The target was the hydrogenase maturation factor HypA from Actinomycetota.

Target sequence: MHELALCRSIARIAEQHRAGRGVERVGVRLGALRQAVPEALERCWSVVTRGTGLAGSALVFEIVPLVVRCTACGSRTRLREVWLRCDACGSVDVDVVAGDEFVLTYLDLADDAGCAVDAGRAARPGGGH

Starting nanobody (VHH), numbered sequentially along the chain: QVQLVESGGGSVQAGGSLRLSCAASGVTSNIYSMGWFRQAPGKQREFVAAINVRTGSTYYADSVKGRFTITRDNAKNTMYLQMDSLKPEDTAVYYCNATSLSVFEPVKKYWGQGTQVTVSS

This is the structural model for those sequences.
Amino acid sequence: MHELALCRSIARIAEQHRAGRGVERVGVRLGALRQAVPEALERCWSVVTRGTGLAGSALVFEIVPLVVRCTACGSRTRLREVWLRCDACGSVDVDVVAGDEFVLTYLDLADDAGCAVDAGRAARPGGGH
Amino acid sequence: QVQLVESGGGSVQAGGSLRLSCAASGVTSNIYSMGWFRQAPGKQREFVAAINVRTGSTYYADSVKGRFTITRDNAKNTMYLQMDSLKPEDTAVYYCNATSLSVFEPVKKYWGQGTQVTVSS
């Protein structure tokens, strides 16, 4: 299940950053290309975090629309389906310019001093180091 | 970690036919589309045809519509390009392409080494 794998990754990163403190909210910027369903993510989050220091925390999502740019004709397309293709010329040789995000953006701590999270690198899926 | 190997290129007279194959190996479960591109000397690589692996939907460049047919053998992770009514302007190196979607990684594109197609007058 895609949502379970995403939640396990988010939880691992949140555990690293909470430094033993309780967590109220975990903010995530998630590109539409990830095809995550918010209700399924929430269910998976409760399962993944049960019995951990993240238990009872909420996931808060920002969904980023999928936009591609065609390398053949230069046109930008906002895609409603995950079929990476230029609507203008039909080419599948496109670059993703938005909607491939997977970033933990913030961590709201319970009853403790705030903890800033560097979300850009920490939450990023392992995509070619 | 996907490897693509093209085969089936060669020389043919104008009006003839060739069939290209592209075999995918490695971690292929995340491949969602495959396609063919071509590059003639001194020109940019151009799109030829693509197939959505999940739905079977196909797309063709205008220059090859009606002459080329892309298909896929589901059992073998192999894509084919049947090229009929070949013209000298179809002469190029043909590259197999695959695009993968992964839960944890950005969209990845994979390219084969290319196979030469030469069409003589």

Nothing was measured in a laboratory: every structure and every outcome below is a computed prediction.

The first design applied Y32→W/A50→S to the starting nanobody, which served as the initial template. In CDR1, Y32 lay against target W83 and L84 and hydrogen-bonded to the L84 backbone, while A50 in CDR2 touched target V92. The pair was predicted to be harmful and was dropped. No reliable binding pose emerged, so the contacts could not show whether the larger ring, the added hydroxyl or both were responsible.

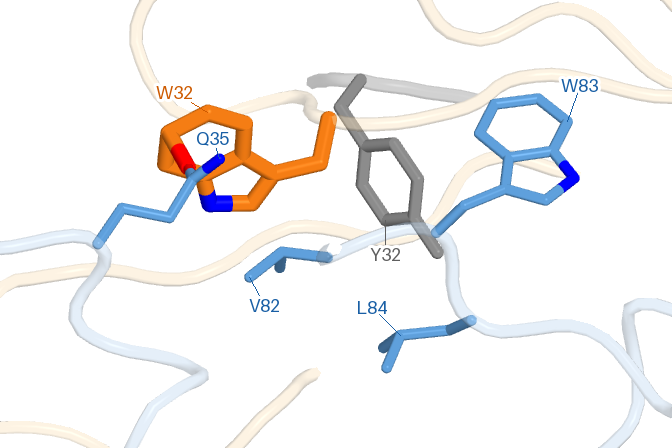
Y32→W is shown with the old side chain in gray, the new one in orange and target Q35, V82, W83 and L84 in blue. Here and below, any dashes link polar atoms that lie close in one sampled model; the description keeps to bonds found in a majority of the models.

L101→W enlarged a CDR3 residue that rested on target L33. This mutation was predicted to be helpful, and the design became the template. The tryptophan kept L33 and also reached target R34 and Q35, probably because its broad ring covered surface that leucine could not. Elsewhere, binder S33 gained a hydrogen bond to target W83, and binder S102 lost its backbone bond to R34.

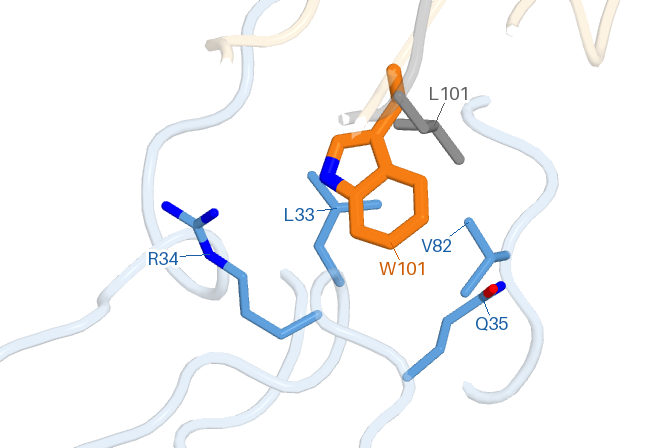
L101→W is shown beside target L33, R34, Q35 and V82.

A50→G removed the methyl group with which the binder met target V92. The prediction was of a strongly harmful change, and the complex could not be modelled with confidence. Glycine may have left a gap against the valine or made the binder's strand too flexible.

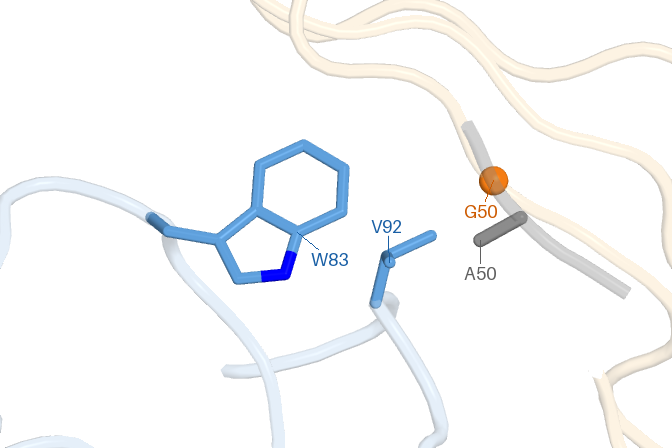
A50→G appears with target W83 and V92.

Y59→P replaced a CDR2 tyrosine that lay across R85 and G90 in a target loop. It too was predicted to be very harmful, with no dependable pose. Proline lacks both the aromatic face and a backbone NH, so it could have cost the contact and distorted the strand at once.

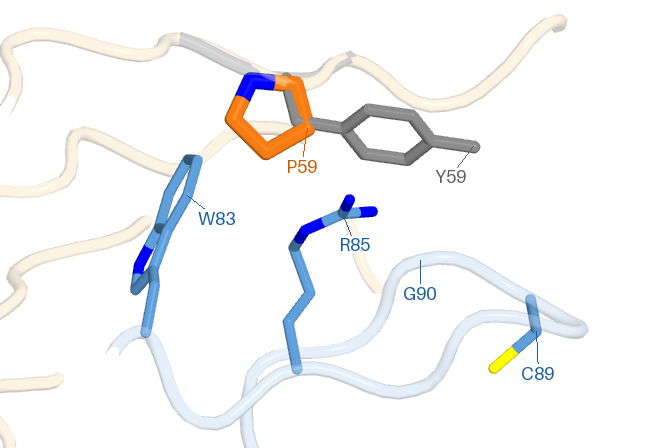
Y59→P is laid onto the template's pose near target W83, R85, C89 and G90.

Y32→F took the hydroxyl off a ring that, in this template, touched target V82, W83 and L84. The mutation was predicted to be harmless but brought no gain, so tyrosine stayed. Phenylalanine contacted only L84, suggesting that the hydroxyl and the other contacts contributed little.

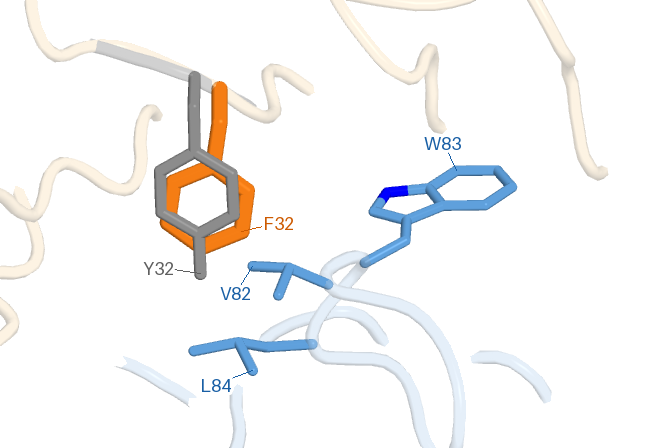
Y32→F is drawn with target V82, W83 and L84.

I51→L/Y59→T changed two CDR2 residues: I51 only grazed target W83, whereas Y59 covered target R85 and G90. Together they were predicted to be severely harmful, and the nanobody found no convincing placement. A short, branched threonine would be a poor substitute for a flat ring, although the leucine could have contributed as well.

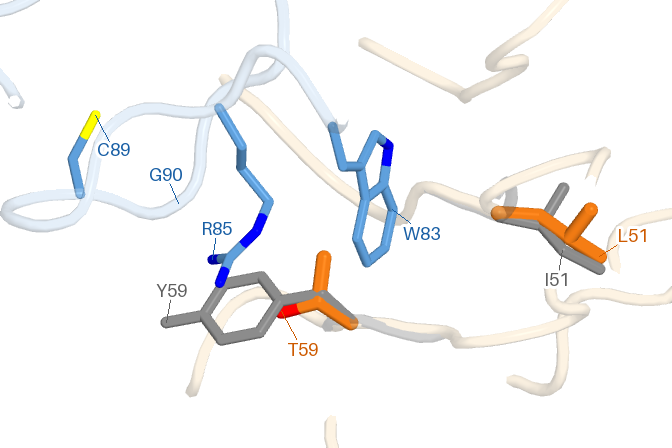
I51→L/Y59→T is overlaid on the template's pose beside target W83, R85, C89 and G90.

Y59→R put a positive charge where the tyrosine had met target R85 and G90. The predicted effect was harmful. Arginine kept both contacts and added packing on target W83, a hydrogen bond to the C86 backbone and a salt bridge with D87, while binder Y32 lost target V82. Its charge sat close to that of R85, however, and this repulsion or the missing ring probably outweighed the additions.

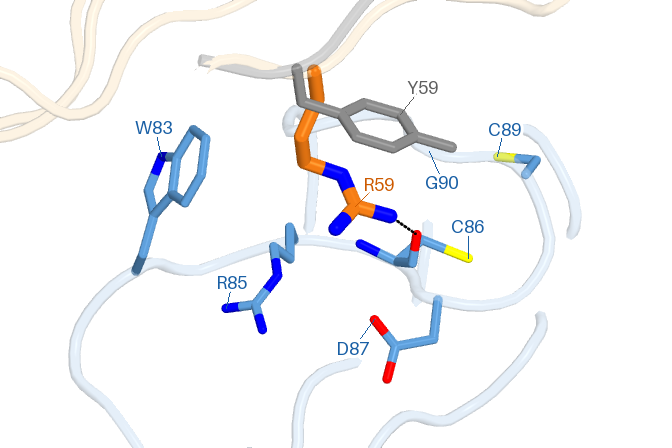
Y59→R is shown among target W83, R85, C86, D87 and G90.

S33→Q lengthened a CDR1 serine that hydrogen-bonded to target W83. Predicted to be helpful, it joined W101 in the template. The glutamine lay against target L84 and hydrogen-bonded to its backbone, which the longer side chain was presumably better able to reach. Its neighbours shifted too: binder W101 picked up target V82 and L84, binder S102 regained its backbone bond to target R34, and binder Y32 no longer packed on V82, W83 or L84. Some of the benefit may have come from that rearrangement.

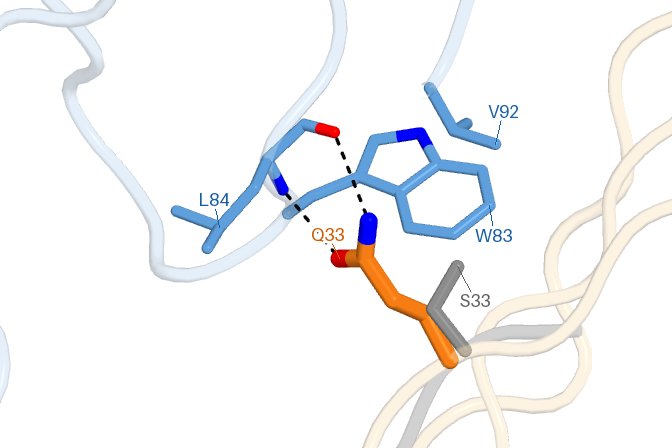
S33→Q appears next to target W83, L84 and V92.

Y59→F removed only the hydroxyl from the ring lying on target R85 and G90. This was predicted to be harmless, leaving the design level with the template, which kept its tyrosine. Phenylalanine made the same contacts, implying that the ring did the work here.

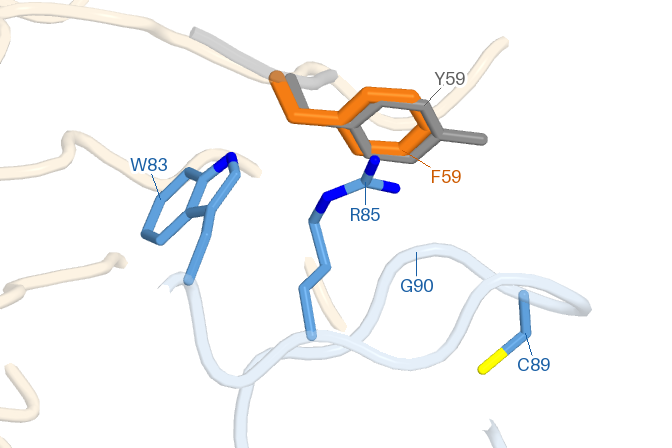
Y59→F is drawn with target W83, R85, C89 and G90.

N52→A/W101→L shortened a CDR2 residue touching target W83 and restored leucine where the tryptophan spanned target L33, V82 and L84. The combination was predicted to be strongly harmful. A52 still met W83, but L101 reached only target L33 and R34. Binder Y32 gained packing and a hydrogen bond at V82, while binder F104 lost target A5 and binder V107 lost L84. Given the earlier gain from L101→W, removing the large ring was a likely cause, though the alanine's share was unknown.

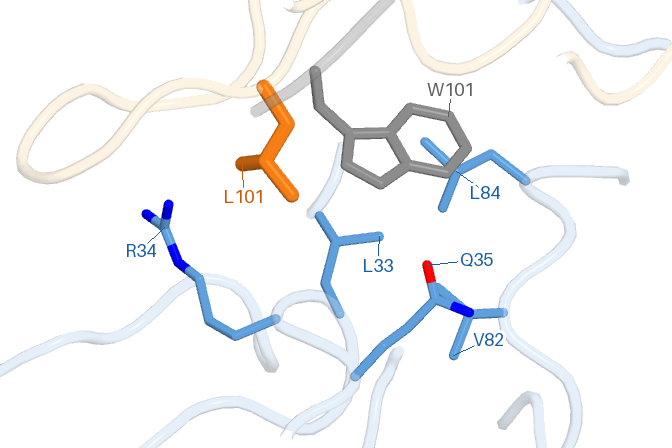
W101→L is shown with target L33, R34, Q35, V82 and L84.

Y59→W placed a larger aromatic in the tyrosine's spot on target R85 and G90. It was predicted to be harmful, even though the tryptophan retained both contacts and hydrogen-bonded to the G90 backbone. The contacts did not explain the loss; the site may simply have fitted a single ring better.

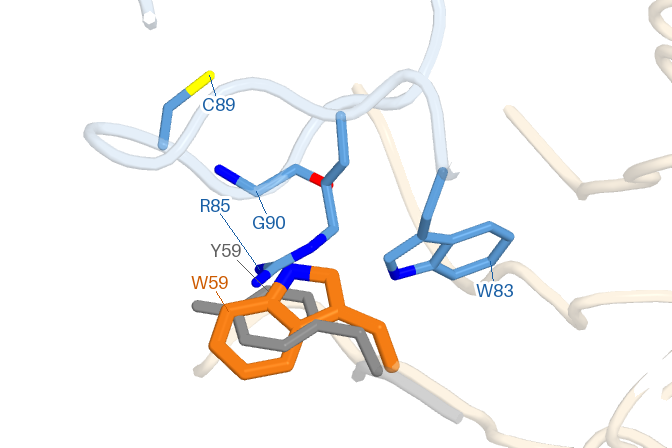
Y59→W appears beside target W83, R85, C89 and G90.

A50→L/Y59→H added bulk at the alanine facing target V92 and put a smaller, more polar ring at the tyrosine facing target R85 and G90. The design came out as very harmful in prediction and had no trustworthy pose. Leucine might have crowded V92 and histidine might have packed poorly, but the two effects could not be separated.

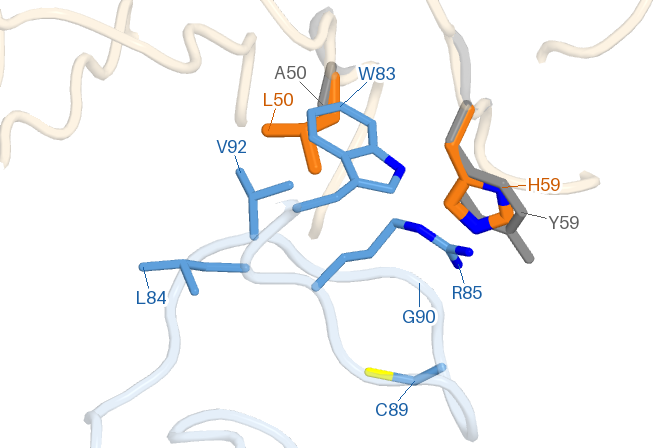
A50→L/Y59→H is laid onto the template's pose near target W83, R85, G90 and V92.

Y59→R was tried again, now with binder Q33 present and the tyrosine still on target R85 and G90. Once more it was predicted to be harmful. The arginine touched target W83 and R85, this time without the bonds to C86 and D87. Like charges again lay close together, a plausible penalty on top of losing the ring.

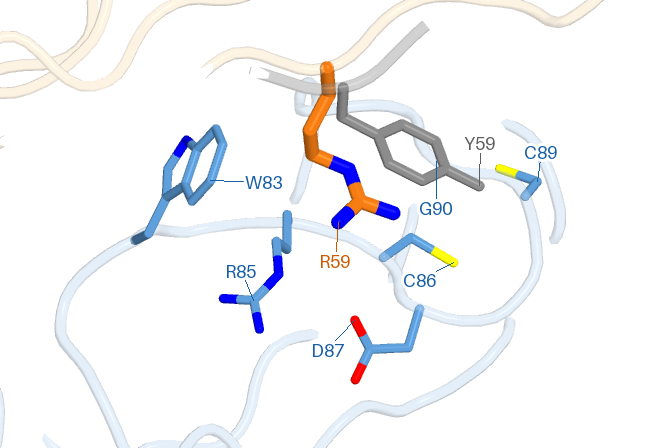
Y59→R is drawn among target W83, R85, C86, D87 and G90.

Y59→D brought a negative charge to the same contact with target R85 and G90. It was predicted to be severely harmful, and no reliable complex was obtained. Although aspartate could in principle pair with R85, the result suggested that aromatic packing mattered more here than charge complementarity.

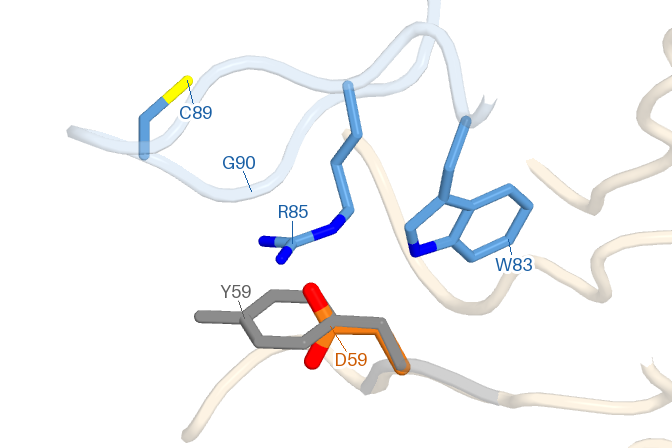
Y59→D is overlaid on the template's pose with target W83, R85, C89 and G90.

R54→Q neutralized a CDR2 arginine that had no consistent contact with the target. The change was predicted to be harmless, with no advantage, and was not kept. Glutamine merely brushed target Q35, as might be expected of a position at the edge of the interface.

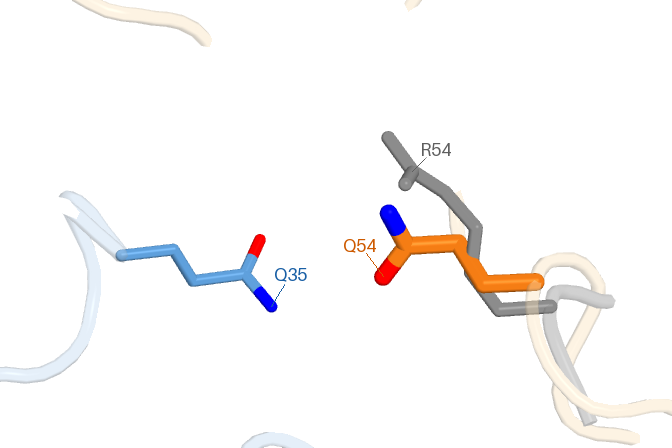
R54→Q is shown with target Q35.

V103→M/F104→L altered adjacent CDR3 residues. V103 sat on H2 and L6 of the target's N-terminal helix and made a backbone hydrogen bond to target R34, while F104 touched target A5, S9 and F102. The pair was predicted to be helpful and was carried into the template. M103 kept the valine's contacts and added target E3, and L104 settled on A5 and L6. Binder V107 gained a backbone bond to target D100 but left L84, and binder S102 lost its bond to R34. Flexible aliphatic side chains may have followed the helix surface better, though neither mutation was tested alone.

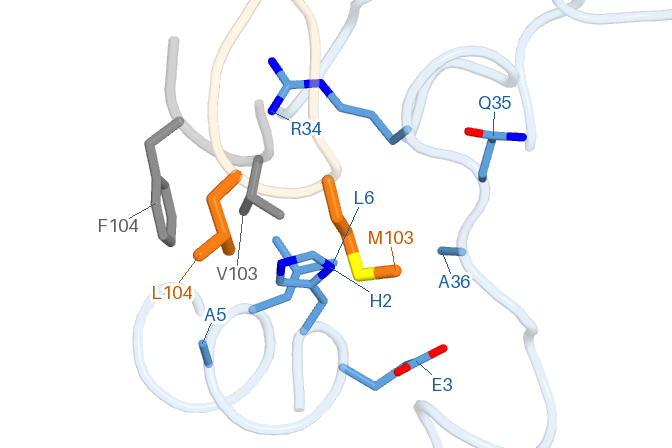
V103→M/F104→L appears with target H2, E3, A5, L6 and R34.

R54→Q/S102→N combined a mutation at the arginine that lacked a steady partner with one at a CDR3 serine that only skimmed target R34. This design was predicted to be harmful. Q54 and N102 made just glancing contact with target Q35 and R34, respectively, and binder L104 gained a backbone bond to R34, none of which explained the decline. Since R54→Q alone had been harmless in the previous template, the asparagine was the likelier cause, perhaps through the shape of the loop.

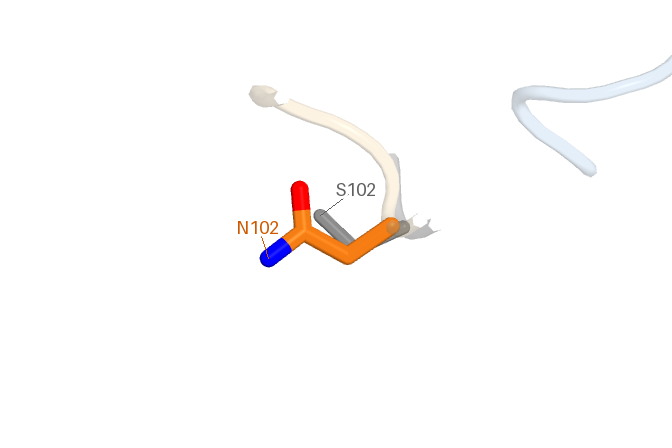
S102→N is shown with no target residue near enough to be drawn.

The best design overall carried S33→Q/L101→W/V103→M/F104→L, and its confidently modelled interface was predicted to be far better than that of the starting nanobody.

Final sequence: QVQLVESGGGSVQAGGSLRLSCAASGVTSNIYQMGWFRQAPGKQREFVAAINVRTGSTYYADSVKGRFTITRDNAKNTMYLQMDSLKPEDTAVYYCNATSWSMLEPVKKYWGQGTQVTVSS

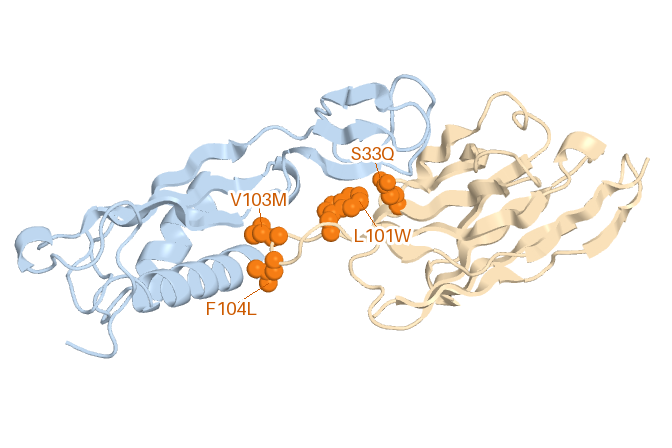
The whole final complex is shown with the target in pale blue, the binder in pale orange and the mutated side chains as orange spheres.

Taken together, the predictions favored a binder that gripped the target's V82 to R85 loop from several sides: a tryptophan at 101 bridging target L33, V82 and L84, a glutamine at 33 reaching the L84 backbone, and tyrosine or phenylalanine at 59 lying over R85 and G90. Methionine 103 and leucine 104, as a pair, suited the target's N-terminal helix, and alanine remained the preferred residue at 50, against target V92.

Other modelled contacts were never varied, so their importance was untested. Framework F37, F47 and W111 covered the target stretch from G90 to D93, binder V107 met target V96 and D100, and binder K109 formed salt bridges with target D93 and D95.

The predictions disfavored charged residues, proline or tryptophan at binder position 59 and glycine at 50, and less certainly asparagine at 102. Phenylalanine at 32 and glutamine at 54 were tolerated without benefit. Extra hydrogen bonds or a salt bridge did not compensate for losing the single aromatic ring at 59.